Q: The target is a LysR family transcriptional regulator from Nocardia huaxiensis.

Target sequence: MLDHLHEIEAFLTLAEELHFRRTSERLCLAQGRVSQTIRKLERRIGVPLFERSSRQAALTPTGRQLHADLAPAYQAVQQAIECPGRASPTSRSTTRHPSNTD

Starting minibinder: MSEREELRELLLEILRRLKAASAGDIEAAFIRFWERRLREIPDGDGDYKEMKKLARSAIEFHEPIIERLVKEDPELAAKVRKLRRLLERSN

Folding the sequences together gives this model.
Amino acid sequence: MLDHLHEIEAFLTLAEELHFRRTSERLCLAQGRVSQTIRKLERRIGVPLFERSSRQAALTPTGRQLHADLAPAYQAVQQAIECPGRASPTSRSTTRHPSNTD
Amino acid sequence: MSEREELRELLLEILRRLKAASAGDIEAAFIRFWERRLREIPDGDGDYKEMKKLARSAIEFHEPIIERLVKEDPELAAKVRKLRRLLERSN
């Protein structure tokens, strides 16, 4: 499962943006790379997740089901990865700078 | 019980064991996805063939975790072997 995190991220980002260009920009990838990554995931699960004929990205019924199940799980993983490195230690911010020391 | 019913029950049991053993919410989300797809296969001719395709995809997708877990869980190993035998039949 960990070997597929980039495929899952690409899927979830495209499912939110519903736009290949915006997805590419958000992931810092070429649009062809986003499409390739989505096709790899679709092959692994055996069904298409996006409609093939849409100029805009549009989820299939199966794609909507997967998004509903997977998005909350991925958000939990993403919070664990991002919070320690981006938001400074939150447990220390209440201890380090109580409002009454200034 | 029919082979179709046997396949369905066996796949659901394996998926339940995988979900219980999964360390992460992402694994559980995919397992719920497979459970939904299985439930949505309509009754009728060709439903068993579609069910076998779904089972193959699910087992292949989760193969790394299945291979680790069967070494520690003889009941899961037996169920996986039985499922694979059903998938090899040509009906």

A: All structures and binding effects here are computed predictions, with no experimental test behind them.

Q: The first trial changes the binder with I26L, G44I and E50A. What happens?

A: Ile26, in helix 2, rests against the target's Ala73 and Val77, while the binder's Gly44 and Glu50 have no lasting contact. The variant comes out about level in the prediction, so the start remains the working design. Leu26 trades the target's Val77 for Tyr74, perhaps an even exchange, and the other two positions stay out of contact.

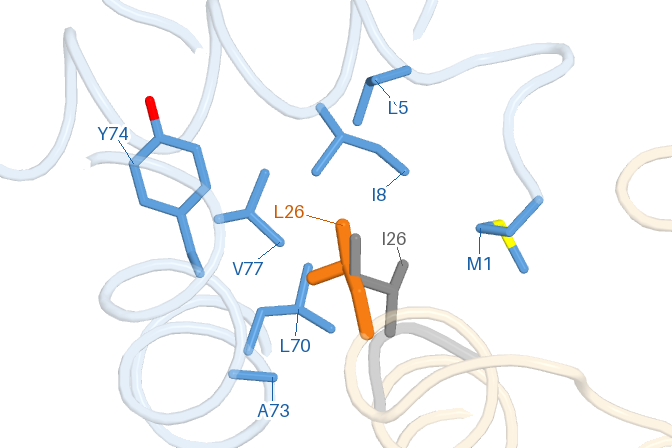
I26L is shown with the old side chain gray, the new one orange, and target residues, including Ala73, Tyr74 and Val77, blue. These views use one predicted model apiece and draw its polar contacts as dashes; the text counts only contacts that most of the models share.

Q: What about G24E, in a binder loop?

A: Gly24 has no stable partner on the target. The change is expected to hurt and is dropped. Glu24 only grazes the target's Met1, which may not repay the loss of glycine's backbone freedom.

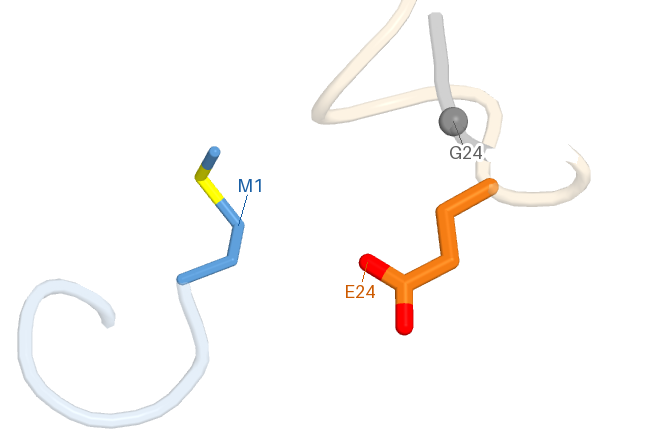
G24E is shown beside the target's Met1.

Q: How do I26L, F61M and P64S fare together?

A: Ile26 touches the target's Ala73 and Val77. In binder helix 3, Phe61 meets the target's Met1, His4, Arg44 and Ile45, while Pro64 has no steady contact. This variant is expected to be a stronger binder and becomes the working design.

Leu26 now lies against the target's Leu2, Leu70, Ala73 and Tyr74. Met61 keeps the target's His4 and Arg44 and reaches Ile8 and Leu41, perhaps because a flexible chain fits among these hydrophobic residues better than a ring. Ser64 hydrogen-bonds to the target's Asp3, including through backbone; serine offers a hydroxyl and an amide hydrogen that proline lacks. The binder's Ser57 also gains a hydrogen bond to the backbone of target Arg44. No single change can take the credit.

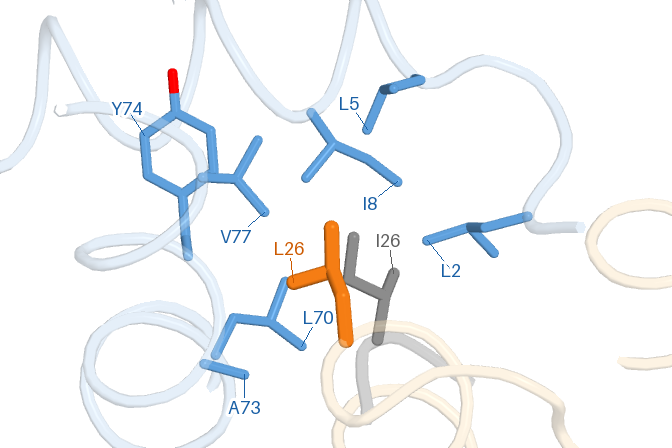
I26L is shown among target residues including Leu2, Leu70, Ala73 and Tyr74.

Q: What does G24E do in this background?

A: Gly24 again lacks a steady contact. Predicted binding is about unchanged, so glycine stays. Glu24 lies against the target's Met1 and Leu2 and hydrogen-bonds to the latter's backbone, but contacts with a possibly mobile chain end may be worth little.

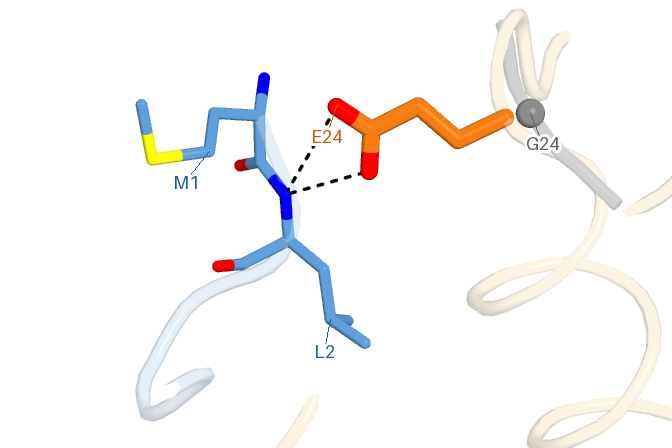
G24E is shown with the target's Met1 and Leu2.

Q: And E27M, F33E and R68W?

A: Glu27 touches the target's Leu2, Arg68 brushes its Met1, and Phe33 covers its Ile45, Thr62, Gln65, Leu66 and Asp69. The variant comes out far behind in the prediction and cannot be placed reliably on the target. Putting a charge into the partly hydrophobic site of Phe33 is a plausible cause, though it is not isolated.

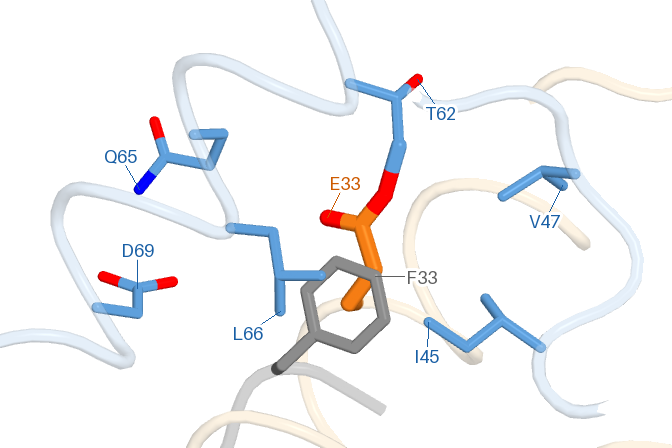
F33E is shown with target residues including Ile45, Thr62 and Leu66.

Q: What follows from R36L?

A: Arg36, in helix 2, leans on the target's Gln65 and forms a salt bridge with its Asp69. The change is predicted to impair binding. Leu36 hardly reaches either, suggesting that arginine's length and positive charge matter here.

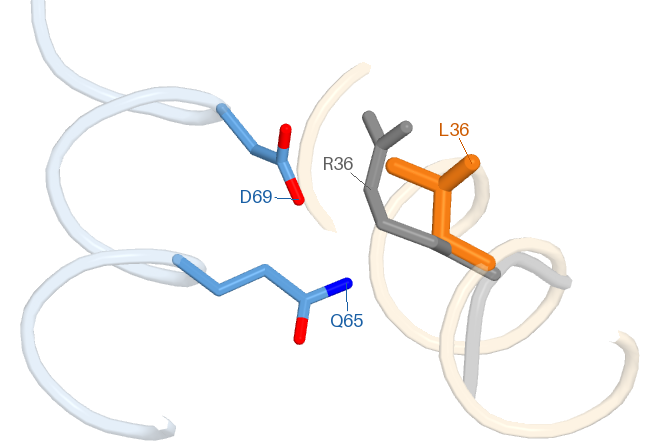
R36L is shown facing the target's Gln65 and Asp69.

Q: How does F33G do?

A: Phe33 spans the target patch around Thr62 and Leu66. The variant is expected to be a much weaker binder, and no dependable bound arrangement emerges. Glycine removes the entire side chain, so the ring looks like an anchor for helix 2.

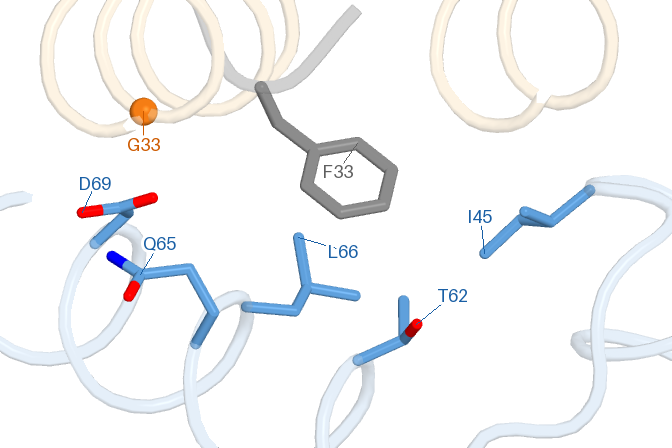
F33G is shown against the target patch around Thr62 and Leu66.

Q: What about combining F33L, R36Q and R37K?

A: Phe33 covers that same patch, Arg36 pairs with the target's Asp69, and Arg37 touches its Val47 and hydrogen-bonds to its Ile45 backbone. The combination is far inferior by the score. The binder shifts: Leu33 keeps only the target's Thr62 and Leu66, Gln36 loses the salt bridge, and Lys37 retains target Val47 without the hydrogen bond. Several mild-looking changes may add up to a poor fit.

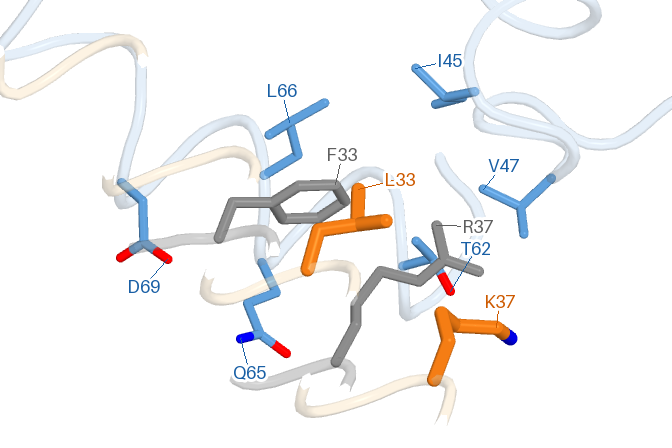
F33L and R37K are shown with target residues including Ile45, Val47 and Leu66.

Q: And L26I, A29L and F33R?

A: Leu26 and Ala29 both touch the target's Leu70, and Phe33 sits on its Leu66 patch. These changes are expected to hurt greatly, and the binder's placement becomes uncertain. A charge replacing the ring, or crowding at position 29, could be responsible.

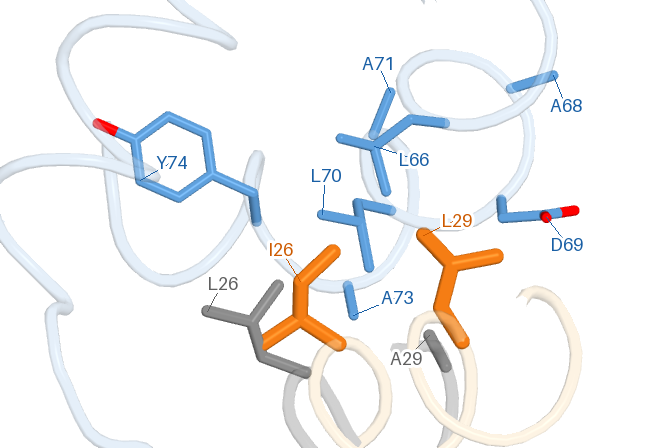
L26I and A29L are overlaid on the working design's pose, near the target's Asp69, Leu70 and Ala73.

Q: What does F30Y do?

A: Phe30, in helix 2, nestles among the target's Ile8, Ile45, Leu66 and Leu70. The change is predicted to impair binding severely. Tyr30 exchanges the target's Ile45 for Leu2, and the binder's Ser57 loses its hydrogen bond to the backbone of target Ile45. This hydrophobic site probably tolerates neither the added length nor the polarity of a hydroxyl.

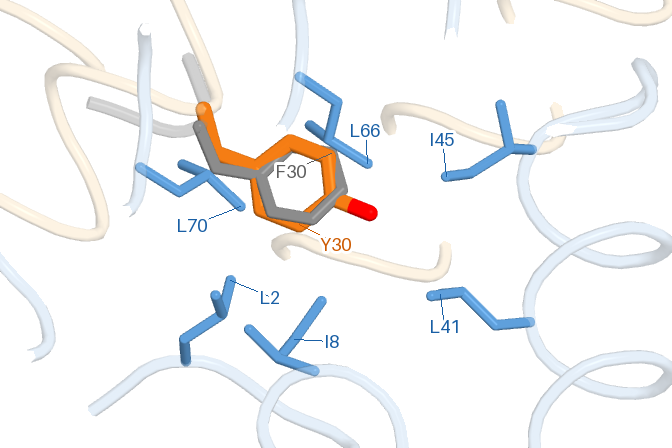
F30Y is shown among target residues including Ile8, Ile45, Leu66 and Leu70.

Q: How about L26F, W34F and R36L?

A: Leu26 meets the target's Leu2, Leu70, Ala73 and Tyr74, Trp34 its Ile45, and Arg36 its Gln65 and Asp69. The variant comes out far behind in the prediction. Phe26 moves to the target's Leu5, Ile8, Leu12 and Val77, Phe34 has no steady contact, and the salt bridge disappears. R36L is unfavorable alone, and the other changes probably deepen the loss.

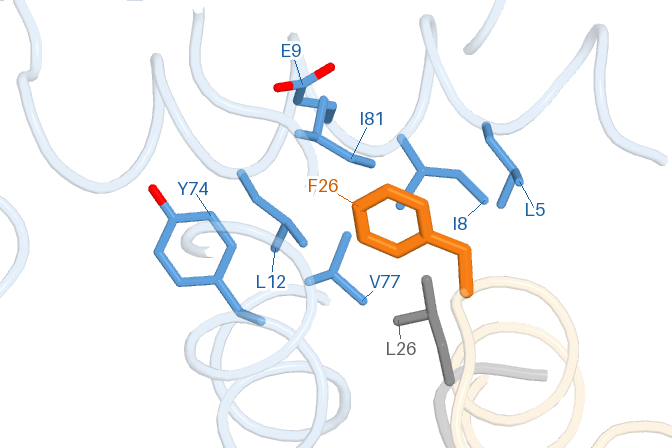
L26F is shown with target residues including Leu5, Ile8, Leu12 and Val77.

Q: And L26F with F30Y and R36N?

A: Leu26 and Phe30 share the hydrophobic surface around the target's Leu70, and Arg36 pairs with its Asp69. The result is expected to be a far weaker binder. Phe26 reaches the target's Leu5 and Ile8, but Tyr30 lacks the contact with target Ile45, and Asn36 makes no salt bridge. F30Y could explain much of this, so the effect of Phe26 remains unclear.

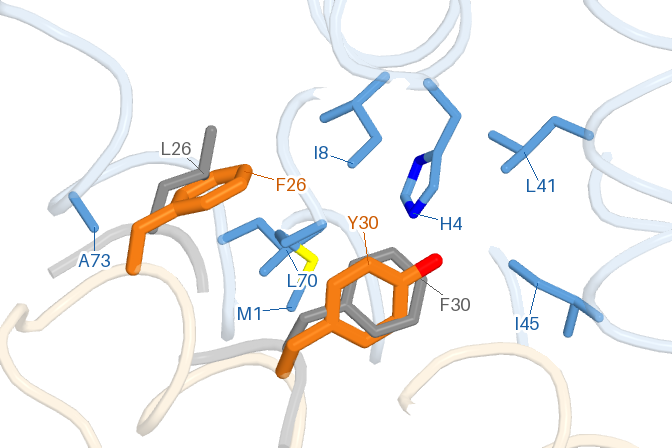
L26F and F30Y are shown with target residues including Ile8, Leu70 and Ala73.

Q: What happens with R37V?

A: Arg37, in helix 2, reaches the target's Val47 and Ile45 backbone. The change is expected to hurt badly. Val37 merely brushes the target's Gln65, and the binder's Ser64 loses its backbone hydrogen bond with target Asp3. Valine's short side chain cannot donate a hydrogen bond, and its branching may also strain the helix.

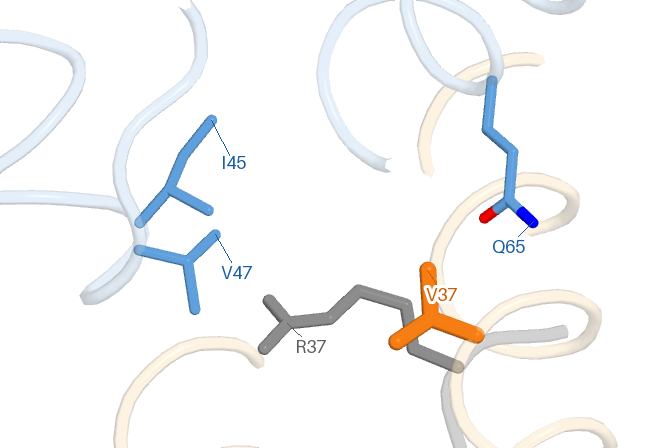
R37V is shown with the target's Ile45, Val47 and Gln65.

Q: What about E63L, in helix 3?

A: Glu63 only skims the target's Asp3. The variant is inferior by the score. Leu63 finds no lasting partner, and so small a contact difference does not explain the result.

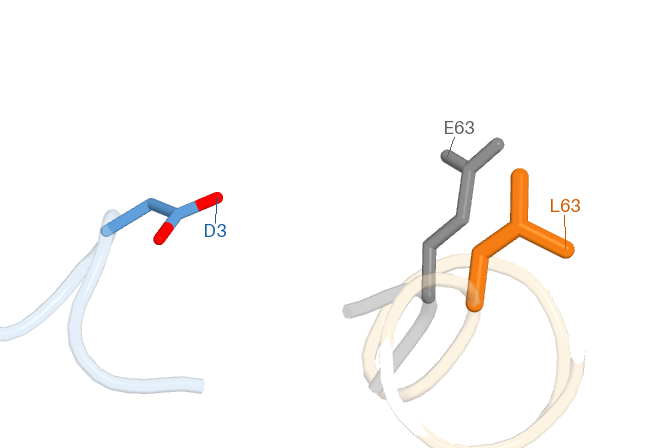
E63L is shown near the target's Asp3.

Q: And H62N, next door?

A: His62 lightly touches the target's Leu2 and Asp3. The change is predicted to impair binding. Asn62 still grazes that aspartate, but the binder's Ala29, Phe30 and Met61 lose hydrophobic contacts, hinting that histidine helps position the helices.

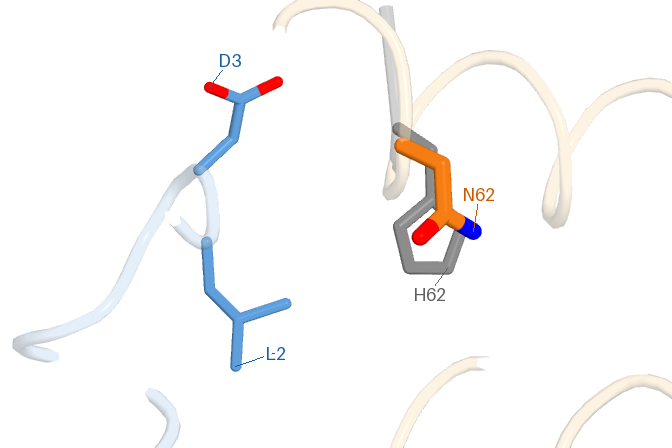
H62N is shown beside the target's Leu2 and Asp3.

Q: How does F33L fare alone?

A: Phe33 covers the target's Ile45, Thr62, Gln65, Leu66 and Asp69. Leucine comes out far behind in the prediction. The binder shifts, leaving Leu33 on the target's Val47, Thr62 and Leu66. Hydrophobicity alone seems insufficient without the broad, flat ring.

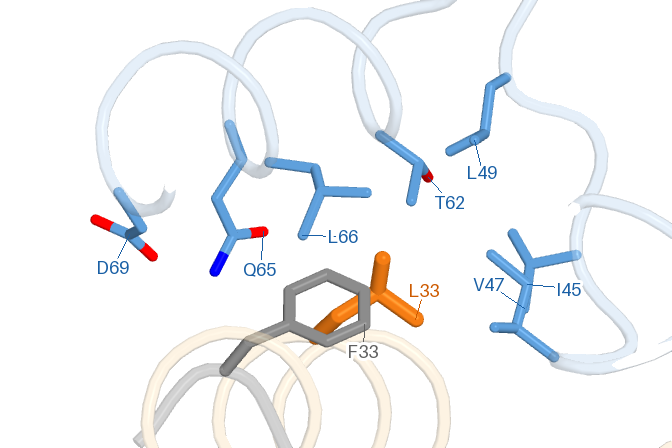
F33L is shown with target residues including Val47, Thr62 and Leu66.

Q: What about L26Y, F30L and F33R?

A: Leu26, Phe30 and Phe33 form a hydrophobic stripe across the target's Leu66 and Leu70. The variant is far inferior by the score, with no trustworthy bound position. Arg33 is a suspect, given the other results at that site, but these changes cannot be separated.

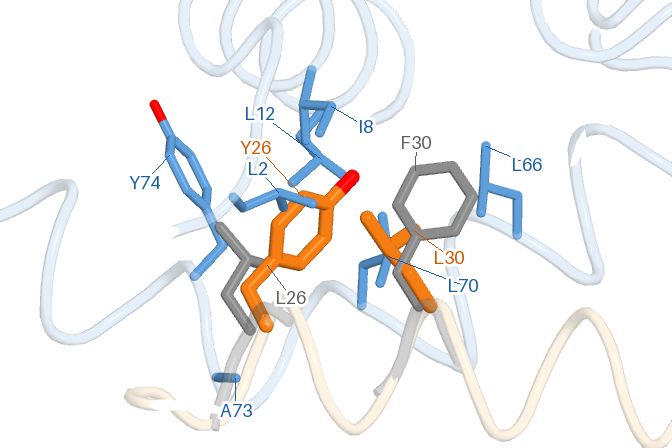
L26Y and F30L are overlaid on the working design's pose, near the target's Ile8, Leu70 and Tyr74.

Q: And F33H, E40H and E63Q?

A: Phe33 sits on the target's Leu66 patch, Glu40 hydrogen-bonds to its Gln65, and Glu63 skims its Asp3. The variant is expected to be a weaker binder. His33 keeps only target Leu66, while His40 and Gln63 have no steady contacts. The loss is milder than in other trials replacing Phe33, possibly because histidine preserves a flat ring.

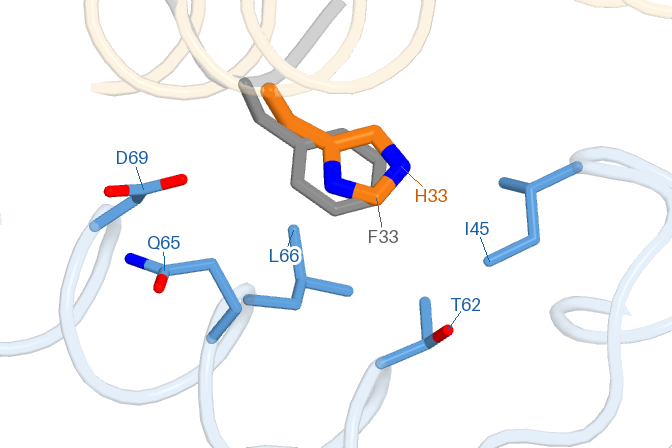
F33H is shown with target residues including Thr62, Gln65 and Leu66.

Q: What does F30L do alone?

A: Phe30 touches the target's Ile8, Ile45, Leu66 and Leu70. The change is predicted to improve binding and joins the working design. Leu30 keeps only target Leu70, but in binder helix 3, Glu60 now meets the target's Arg44, and Glu63 gains a backbone hydrogen bond with its Asp3. A smaller hydrophobic side chain may let that helix settle closer, which would also fit the poor result for tyrosine.

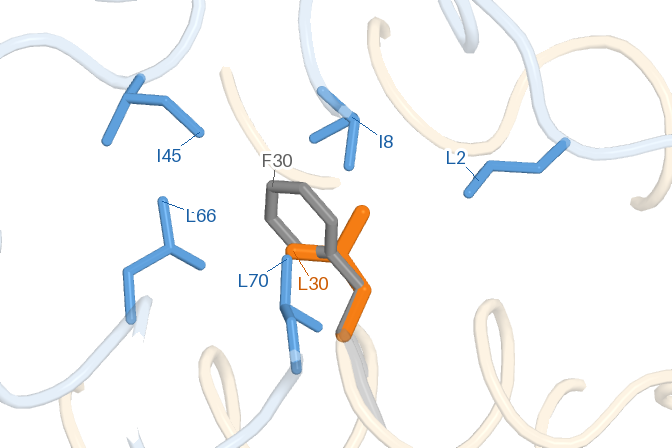
F30L is shown among target residues including Ile8, Leu66 and Leu70.

Q: Which design is best overall?

A: The one carrying I26L, F30L, F61M and P64S. It comes out far ahead of the start in the prediction, with a confidently modeled interface.

Its sequence is: MSEREELRELLLEILRRLKAASAGDLEAALIRFWERRLREIPDGDGDYKEMKKLARSAIEMHESIIERLVKEDPELAAKVRKLRRLLERSN

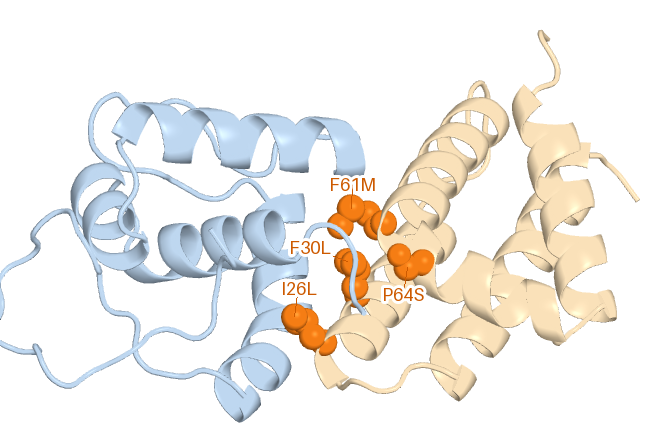
The whole final complex is shown with the target pale blue, the binder pale orange, and side chains that differ from the start as orange spheres.

Q: What does this target want from a binder?

A: On binder helix 2, the predictions favor a carefully sized hydrophobic face: Leu26 and Leu30 around the target's Leu70, the Phe33 ring over its Thr62 and Leu66, and Trp34 against its Ile45. They also favor long, positive side chains nearby. Arg36 pairs with the target's Asp69, and Arg37 seems worth keeping, although its earlier contacts are not evident in the final model.

On helix 3, they favor flexible Met61 near the target's Ile8 and Leu41 together with polar Ser64 at its Asp3, a pair never tried separately. Ser57 and Glu60 engage the target's Arg44, and the binder's His62 and Glu63 fare better than their replacements.

The predictions argue against replacing Phe33, putting tyrosine at position 30, or shortening either arginine. Extra contacts alone are a poor guide: Glu24 adds some without predicted benefit, whereas Leu30 gives some up and comes out ahead.